Substitutions in a minibinder against Ectocarpus profilin

The target is profilin from Ectocarpus: MSGWNAYVDTQLVATGAVCQAGIFGKADMQCYANAGDFQLRGYNTAVTGDDGVERDTAINEAADMLGFVTSGTKAATGWRMNGTKYVVLRELEGPVLYLKRTKGSACFACTNTLVIVGVFDDEACKEHHPSSTAGALACNKAVEDLAEYLRSAGY

The starting binder is: QPFYILPEELNEPENQRLYEEFKRLYRAFAKASPEELDEVFRKLMAVIYKAIRELGGPFLVARRAIPRRYARRKAAQ

In silico complex, binder last:
């Protein structure tokens, strides 16, 4: 256990717009901090290939994310975190990804040495962010602000 | 730049005590009934202000966010 959880708890979760979060080492995807049981998981799921055929496919979310931060190439099986598939809405310098799923969103941001993820969920975050749009924006801002702070601190 | 404690420094025992108190009060705040909310908020803010003085940067976001959450919950009562 490291002191990284204080950053997650105070700068992401405390906003009310982030119900799950993680900080990972960019080099190996080892988890330094977690909130809301956010994990990069392994499992099998049905994936529709380019030929339109659906196949039971092994997913390794940590390996896919490590591949992206290493090569810039996103996995053909989709962007998947904590068992959920997201659509990549935007990719910004950093890289920073704005991600969308049914009734939720997420933000992924890199520093030189870290990966930071925050997840907004309509239901889990409803009390504190009654608008889905406002909540998603607040989640993105919180993750980007934390990433910028950690970059300025040398990470 | 404001003083920002490094993540490894938060592992020091005296810093951990303050962080654990923040966690305890944050959980109580998140679960607080309408009757409990005002007192838990007051206690949580006191710990946040102390943590800003002693630990710095990690608590600046909480200092801003927690009052906004409190205000929304009061308005919903």
């Amino acid at each position: 256990m490291s002191g990284w959880n204080a950053y997650v708890d105070t700068q992401l979760v405390a906003t009310g717009a982030v119900c799950q979060a993680g900080i990972f080492g960019k080099a190996d995807m080892q988890c330094y901090a977690n909130a809301g049981d956010f994990q990069l998981r392994g499992y099998n799921t049905a994936v529709t290939g380019d030929d339109g055929v659906e196949r039971d496919t092994a997913i390794n979310e940590a390996a896919d994310m490590l591949g992206f931060v290493t090569s810039g190439t996103k996995a053909a099986t989709g962007w998947r975190m904590n068992g959920t598939k997201y659509v990549v809405l935007r990719e910004l310098e950093g890289p920073v990804l704005y991600l969308k799923r049914t009734k939720g969103s997420a933000c992924f941001a890199c520093t030189n040495t870290l990966v930071i993820v925050g997840v907004f969920d309509d239901e889990a975050c409803k009390e504190h962010h009654p608008s889905s749009t406002a909540g998603a924006l607040a989640c993105n801002k919180a993750v980007e602000d934390l990433a910028e702070y950690l970059r300025s601190a040398g990470y | 730049q404001p003083f920002y404690i490094l993540p490894e420094e938060l592992n020091e025992p005296e810093n951990q005590r303050l962080y654990e108190e923040f966690k305890r009060l944050y959980r109580a705040f998140a679960k607080a009934s309408p009757e409990e909310l005002d007192e838990v908020f007051r206690k949580l803010m006191a710990v946040i202000y102390k943590a800003i003085r002693e630990l710095g940067g990690p608590f600046l976001v909480a200092r801003r966010a927690i009052p906004r959450r409190y205000a929304r919950r009061k308005a919903a009562q």

Nothing here is measured in a lab: structures and outcomes alike are computer predictions.

Step 1. Problem: Binder E8 grazes target Y155, while binder A62 rests on target T10 and shares a backbone hydrogen bond with it. What do E8L and A62K do together? Solution: The variant ranks lower, so the starting design remains the incumbent. No reliable bound arrangement emerges. A long lysine may not fit where the backbones approach so closely, but its effect cannot be separated from that of E8L.

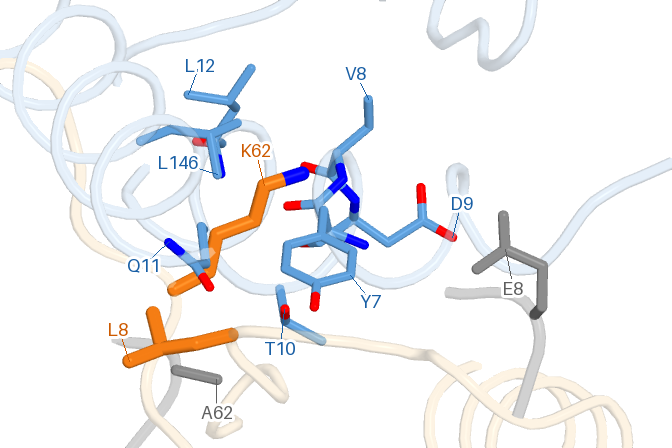
A62K and E8L, laid onto the earlier pose near target Y7, T10 and Q11, with old side chains gray, new ones orange and target residues blue. In every panel, a dashed line is a polar contact in that particular model; some don't hold up in repeat predictions, and the text doesn't count them.

Step 2. Problem: Binder F59 lies against target T10. How does F59Y, which adds a hydroxyl to the ring, fare? Solution: It comes out ahead in the prediction and is kept. Tyrosine preserves the contact, while binder F3 gains a backbone hydrogen bond to target Y149, and binder Y19 and F22 reach target N5 and D9, respectively. The benefit may come from a small resettling of the whole interface.

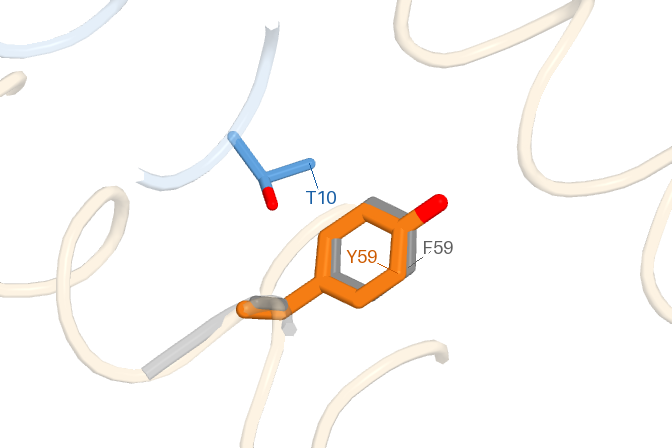
F59Y beside target T10.

Step 3. Problem: Binder Y4 sits against target Y149, S152 and A153, and L6, in the same binder loop, only brushes target Y7, A153 and Y155. What follows from Y4M with L6R? Solution: Predicted affinity rises, and both join the incumbent. Methionine keeps the same partners and arginine hydrogen-bonds to target Y155, though binder P7 leaves target G3. The new polar link is a plausible cause, but neither substitution is tested alone.

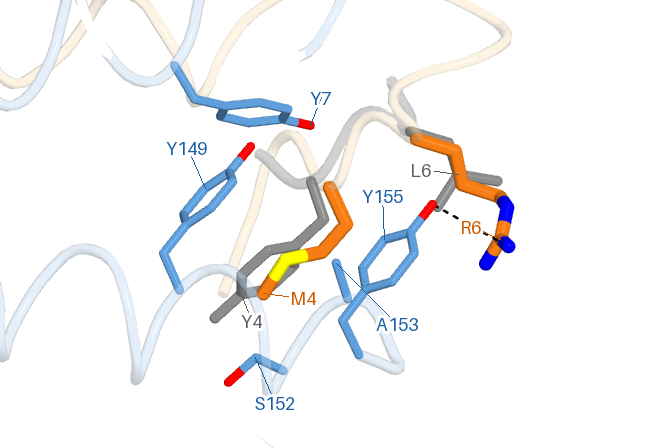
Y4M and L6R with target Y7, Y149, S152, A153 and Y155.

Step 4. Problem: In the binder's fourth helix, V61 touches target Q11, while R69 hydrogen-bonds to the backbone of target A14 and lies along target G16 and H128. How do V61T and R69Q compare with the incumbent? Solution: The pair ranks far lower and is dropped. Its placement on the target is uncertain, so contacts cannot show which substitution is responsible.

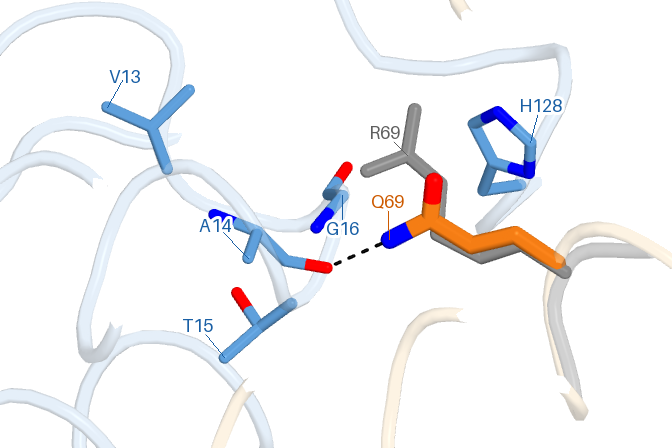
R69Q near target A14, G16 and H128.

Step 5. Problem: Binder R69 spans target A14, G16 and H128. What does R69Q do alone? Solution: It is strongly disfavored by the calculation, and arginine stays. Glutamine keeps the bond to the target A14 backbone and both touches and hydrogen-bonds to target H128, which binder R73 now also meets. Contact with target G16 disappears. Arginine's reach or positive charge seems to matter more than an added hydrogen bond.

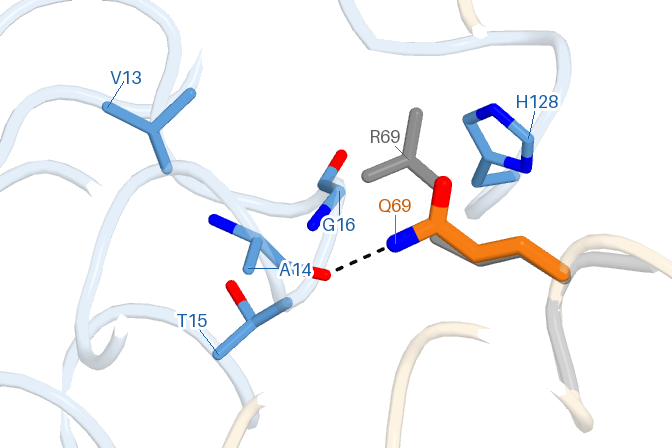
R69Q alongside target V13 to G16 and H128.

Step 6. Problem: Binder N11 hydrogen-bonds to the backbone of target G3, and binder Y59 covers target T10. What is the effect of N11D with Y59L? Solution: The variant comes out far behind in the prediction and is set aside, with no dependable pose. Aspartate lacks asparagine's donor group and leucine lacks the aromatic face, but whether either loss is the cause remains open.

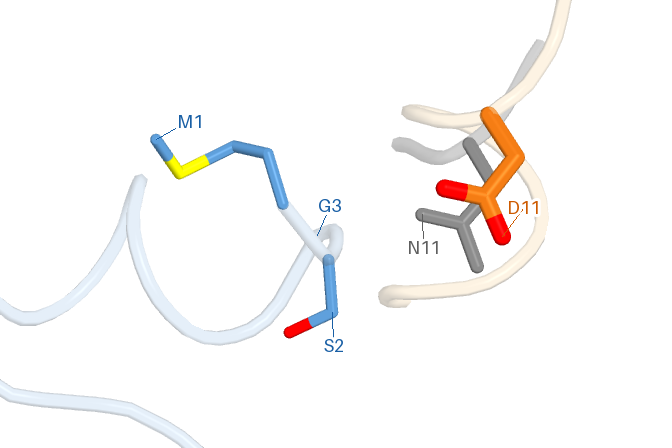
N11D near target M1, S2 and G3.

Step 7. Problem: Binder R69 engages target A14, G16 and H128, whereas R73, a turn further along, has no consistent partner in the incumbent. What happens with R69Y and R73N? Solution: Predicted affinity falls sharply, and both arginines stay. The binder cannot be placed with confidence. Removing two positive charges near target E127 may contribute, as may fitting a rigid ring where a flexible chain lay.

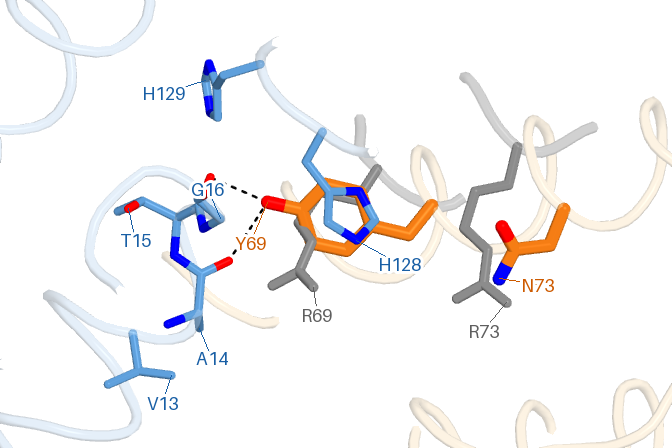
R69Y and R73N with target A14, G16, H128 and H129.

Step 8. Problem: Binder P58, in the fourth helix, leans on target Y7 and makes a backbone hydrogen bond to target T10. Where does P58Y rank? Solution: It ranks lower and is discarded. Tyrosine retains those contacts, touches target A6 and hydrogen-bonds to the target G3 backbone. However, binder E8 loses a hydrogen bond to target Y155, and binder L10 parts from target Y7. The large ring may be nudging the binder's first helix aside.

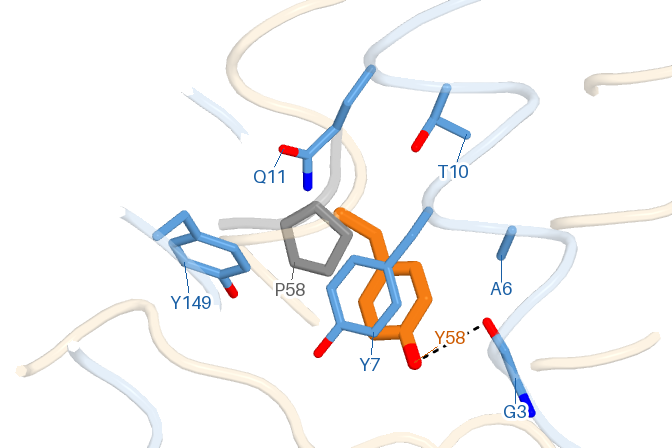
P58Y among target G3, A6, Y7 and T10.

Step 9. Problem: Binder P58 again starts against target Y7 and T10. What about P58L? Solution: This substitution is favored by the calculation and enters the incumbent. Leucine contacts target A6 and Y7, and its backbone hydrogen-bonds to both target T10 and Q11. Any replacement of proline frees a backbone NH, so leucine's advantage over tyrosine is probably that it fits without disturbing neighboring contacts.

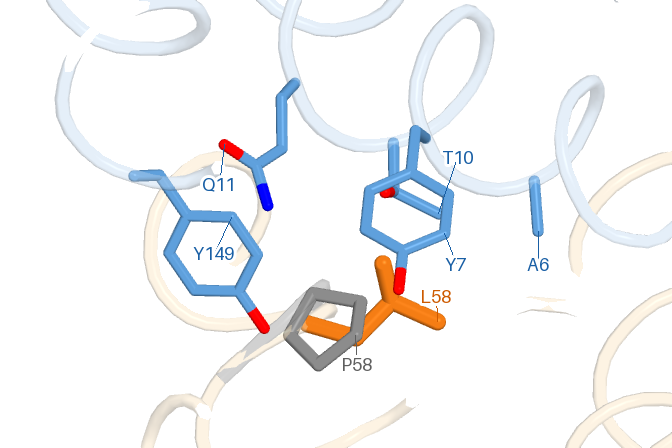
P58L among target A6, Y7, T10 and Q11.

Step 10. Problem: Binder F3 skims target Y149, and binder A62 is bonded backbone to backbone with target T10. How do F3L and A62L fare? Solution: Together they are predicted to be very harmful, and neither is kept. No trustworthy pose is available. As in step 1, a larger residue at binder position 62 may hold the backbones apart, though a second substitution again clouds the inference.

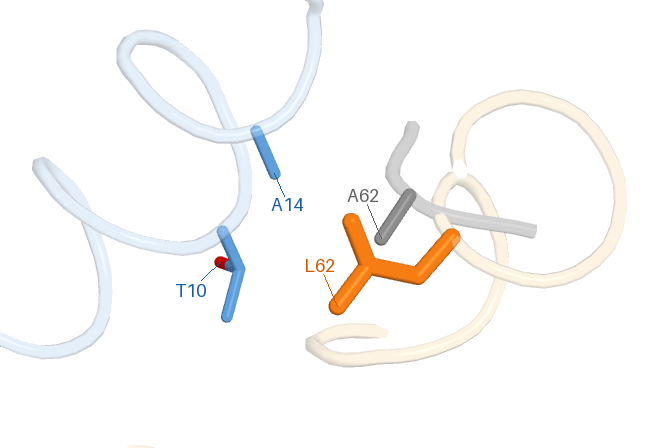
A62L next to target T10 and A14.

Step 11. Problem: With L58 now in the binder, R69 bonds to the target A14 backbone and touches target G16. What does R69Q do in this setting? Solution: It comes out behind in the prediction, and the incumbent stands. Glutamine keeps the bond but trades target G16 for H128. Binder M4 gains contacts with target Y7 and Y149, while binder Y19 loses target M1. Once more, the shorter, neutral side chain appears unable to replace arginine.

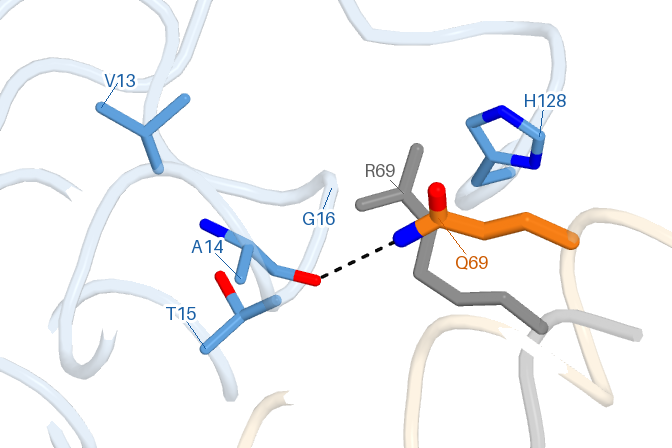
R69Q with target A14, T15, G16 and H128.

Step 12. Problem: Binder V61 meets target Q11, and binder R69 meets target A14 and G16. What results from V61P with R69E? Solution: The design ranks far lower and is dropped. Proline still touches target Q11. Glutamate lies against target H128, close to the likewise negative E127, and binder R73 loses its salt bridge to that glutamate. Charge repulsion is a likely cause, although proline may also strain the helix.

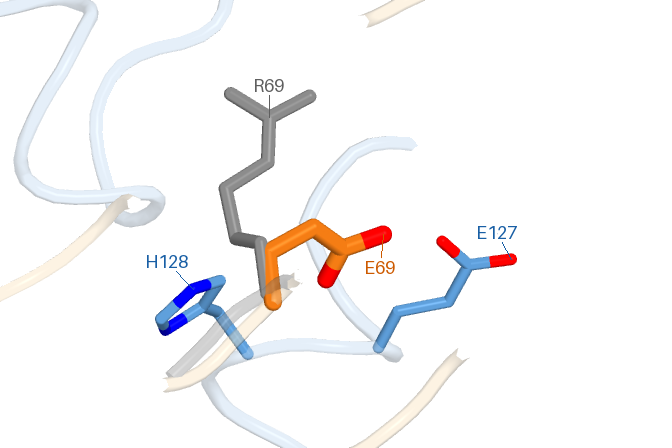
R69E near target E127 and H128, with the old binder laid onto the new pose.

Step 13. Problem: L10, in the binder's first helix, contacts target G3 and Y7, while R27, in its second, has no lasting target contact. What do L10V and R27E do? Solution: They are predicted to be helpful and are carried forward. Valine touches only target G3, binder R6 gains a backbone hydrogen bond to target Y7, and binder Y19 loses target M1. These shifts do not clearly explain the gain or assign it to either substitution.

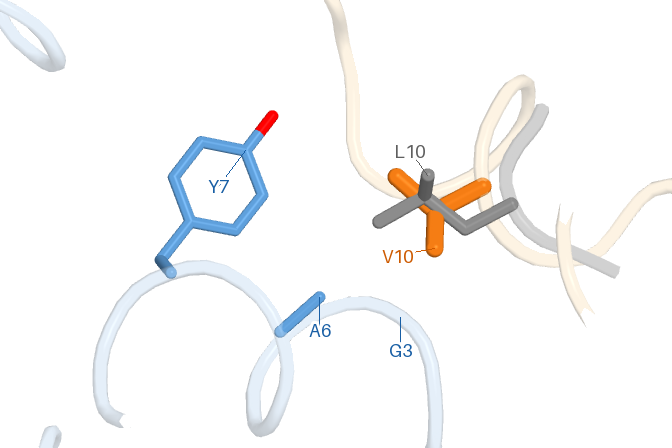
L10V beside target G3, A6 and Y7.

Step 14. Problem: Binder I5 makes backbone hydrogen bonds to target Y7 and Y149, and binder A30 has no regular target partner. How does I5A with A30R compare? Solution: The pair ranks higher and becomes the incumbent. Alanine keeps the bond to target Y7, while arginine finds no steady contact. Binder M4 leaves target S152 and A153 for Y7 and Q11 and takes up a backbone bond to Y149, and binder R6 loses its bond to target Y7. A smaller residue may let the loop settle differently, but A30R could also contribute.

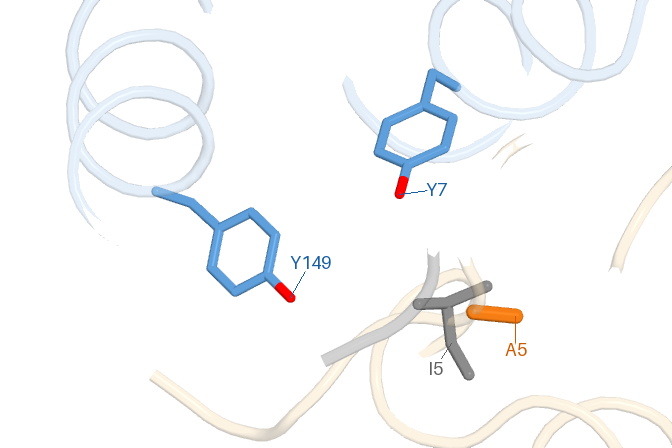
I5A with target Y7 and Y149.

Step 15. Problem: Binder N11 hydrogen-bonds to the target G3 backbone. What is the effect of N11E? Solution: Predicted affinity is about unchanged, and the incumbent keeps asparagine. Glutamate also bonds to that backbone and rests against the glycine. A negative charge thus seems tolerable here, which points to aspartate's shorter reach or to Y59L as the trouble in step 6.

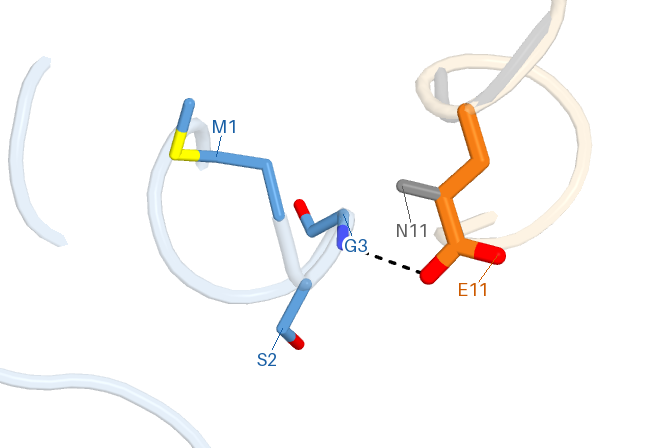
N11E near target M1, S2 and G3.

Step 16. Problem: Binder V61 sits against target Q11. What does V61T, which swaps a methyl for a hydroxyl, do alone? Solution: It is disfavored by the calculation, so valine stays. Threonine keeps the contact and adds a hydrogen bond to target Q11. That bond may not repay the cost of taking a hydroxyl out of water and giving up nonpolar surface.

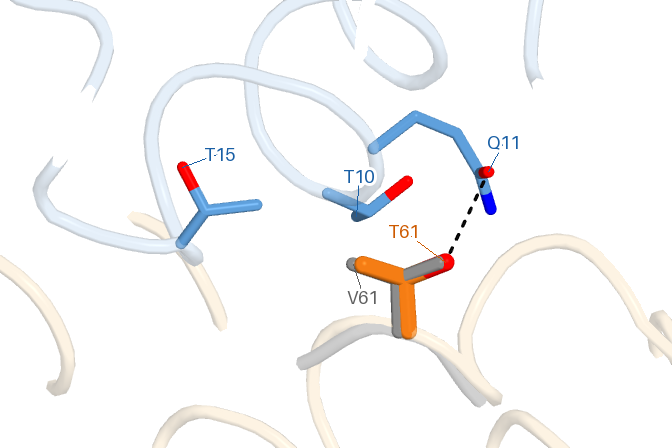
V61T with target T10, Q11 and T15.

Step 17. Problem: Binder V61 touches target Q11, and binder R69 now hydrogen-bonds to target A14 and H128 while lying along G16 and H128. How do V61T and R69Q fare on this incumbent? Solution: Predicted affinity falls steeply, and the pair is rejected. Threonine again bonds to target Q11. Glutamine keeps the bond to target A14 and still touches H128, but loses the H128 hydrogen bond and the G16 contact. Each substitution ranks lower alone, so both probably contribute.

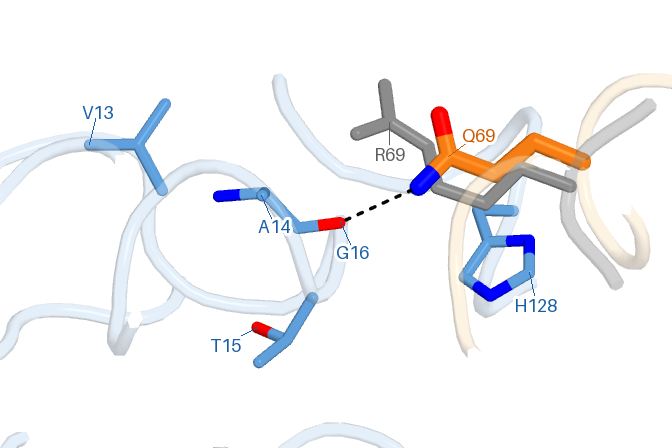
R69Q beside target V13, A14, G16 and H128.

The best design is the incumbent from step 14, which ranks far higher than the start and carries Y4M, I5A, L6R, L10V, R27E, A30R, P58L and F59Y: QPFMARPEEVNEPENQRLYEEFKRLYEAFRKASPEELDEVFRKLMAVIYKAIRELGGLYLVARRAIPRRYARRKAAQ

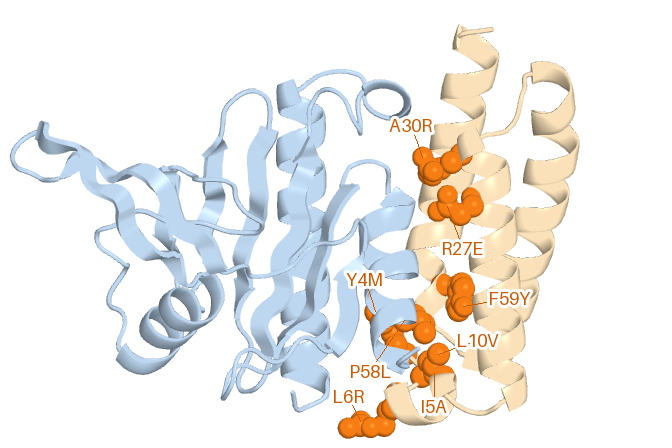
The final complex, with the target pale blue, the binder pale orange and side chains that differ from the start as orange spheres.

Against this profilin, the predictions favor a binder that fits closely around target Y7, T10 and Q11 and makes backbone hydrogen bonds to them. In the binder's fourth helix, they prefer leucine to proline or tyrosine at 58, tyrosine to phenylalanine at 59, and nonpolar valine to threonine at 61. The clearest preference is for a long, positive arginine at 69, reaching target A14, G16 and H128, with binder R73 nearby pairing with target E127.

Toward target G3, Y7, Y149 and Y155, the favored binder has flexible M4, small A5, hydrogen-bonding R6 and compact V10, although each arrives as part of a pair. Binder position 11 accepts asparagine or glutamate. Binder P7, Y19, F22, K23, Y26 and R72 also line the modelled interface, but are never varied.

The predictions argue against neutral or acidic replacements at binder position 69, a bulky ring at 58 and, less certainly, large residues at 62 or proline at 61. They also give no automatic reward for an extra hydrogen bond: P58Y, V61T and R69Q can each add one and still rank lower.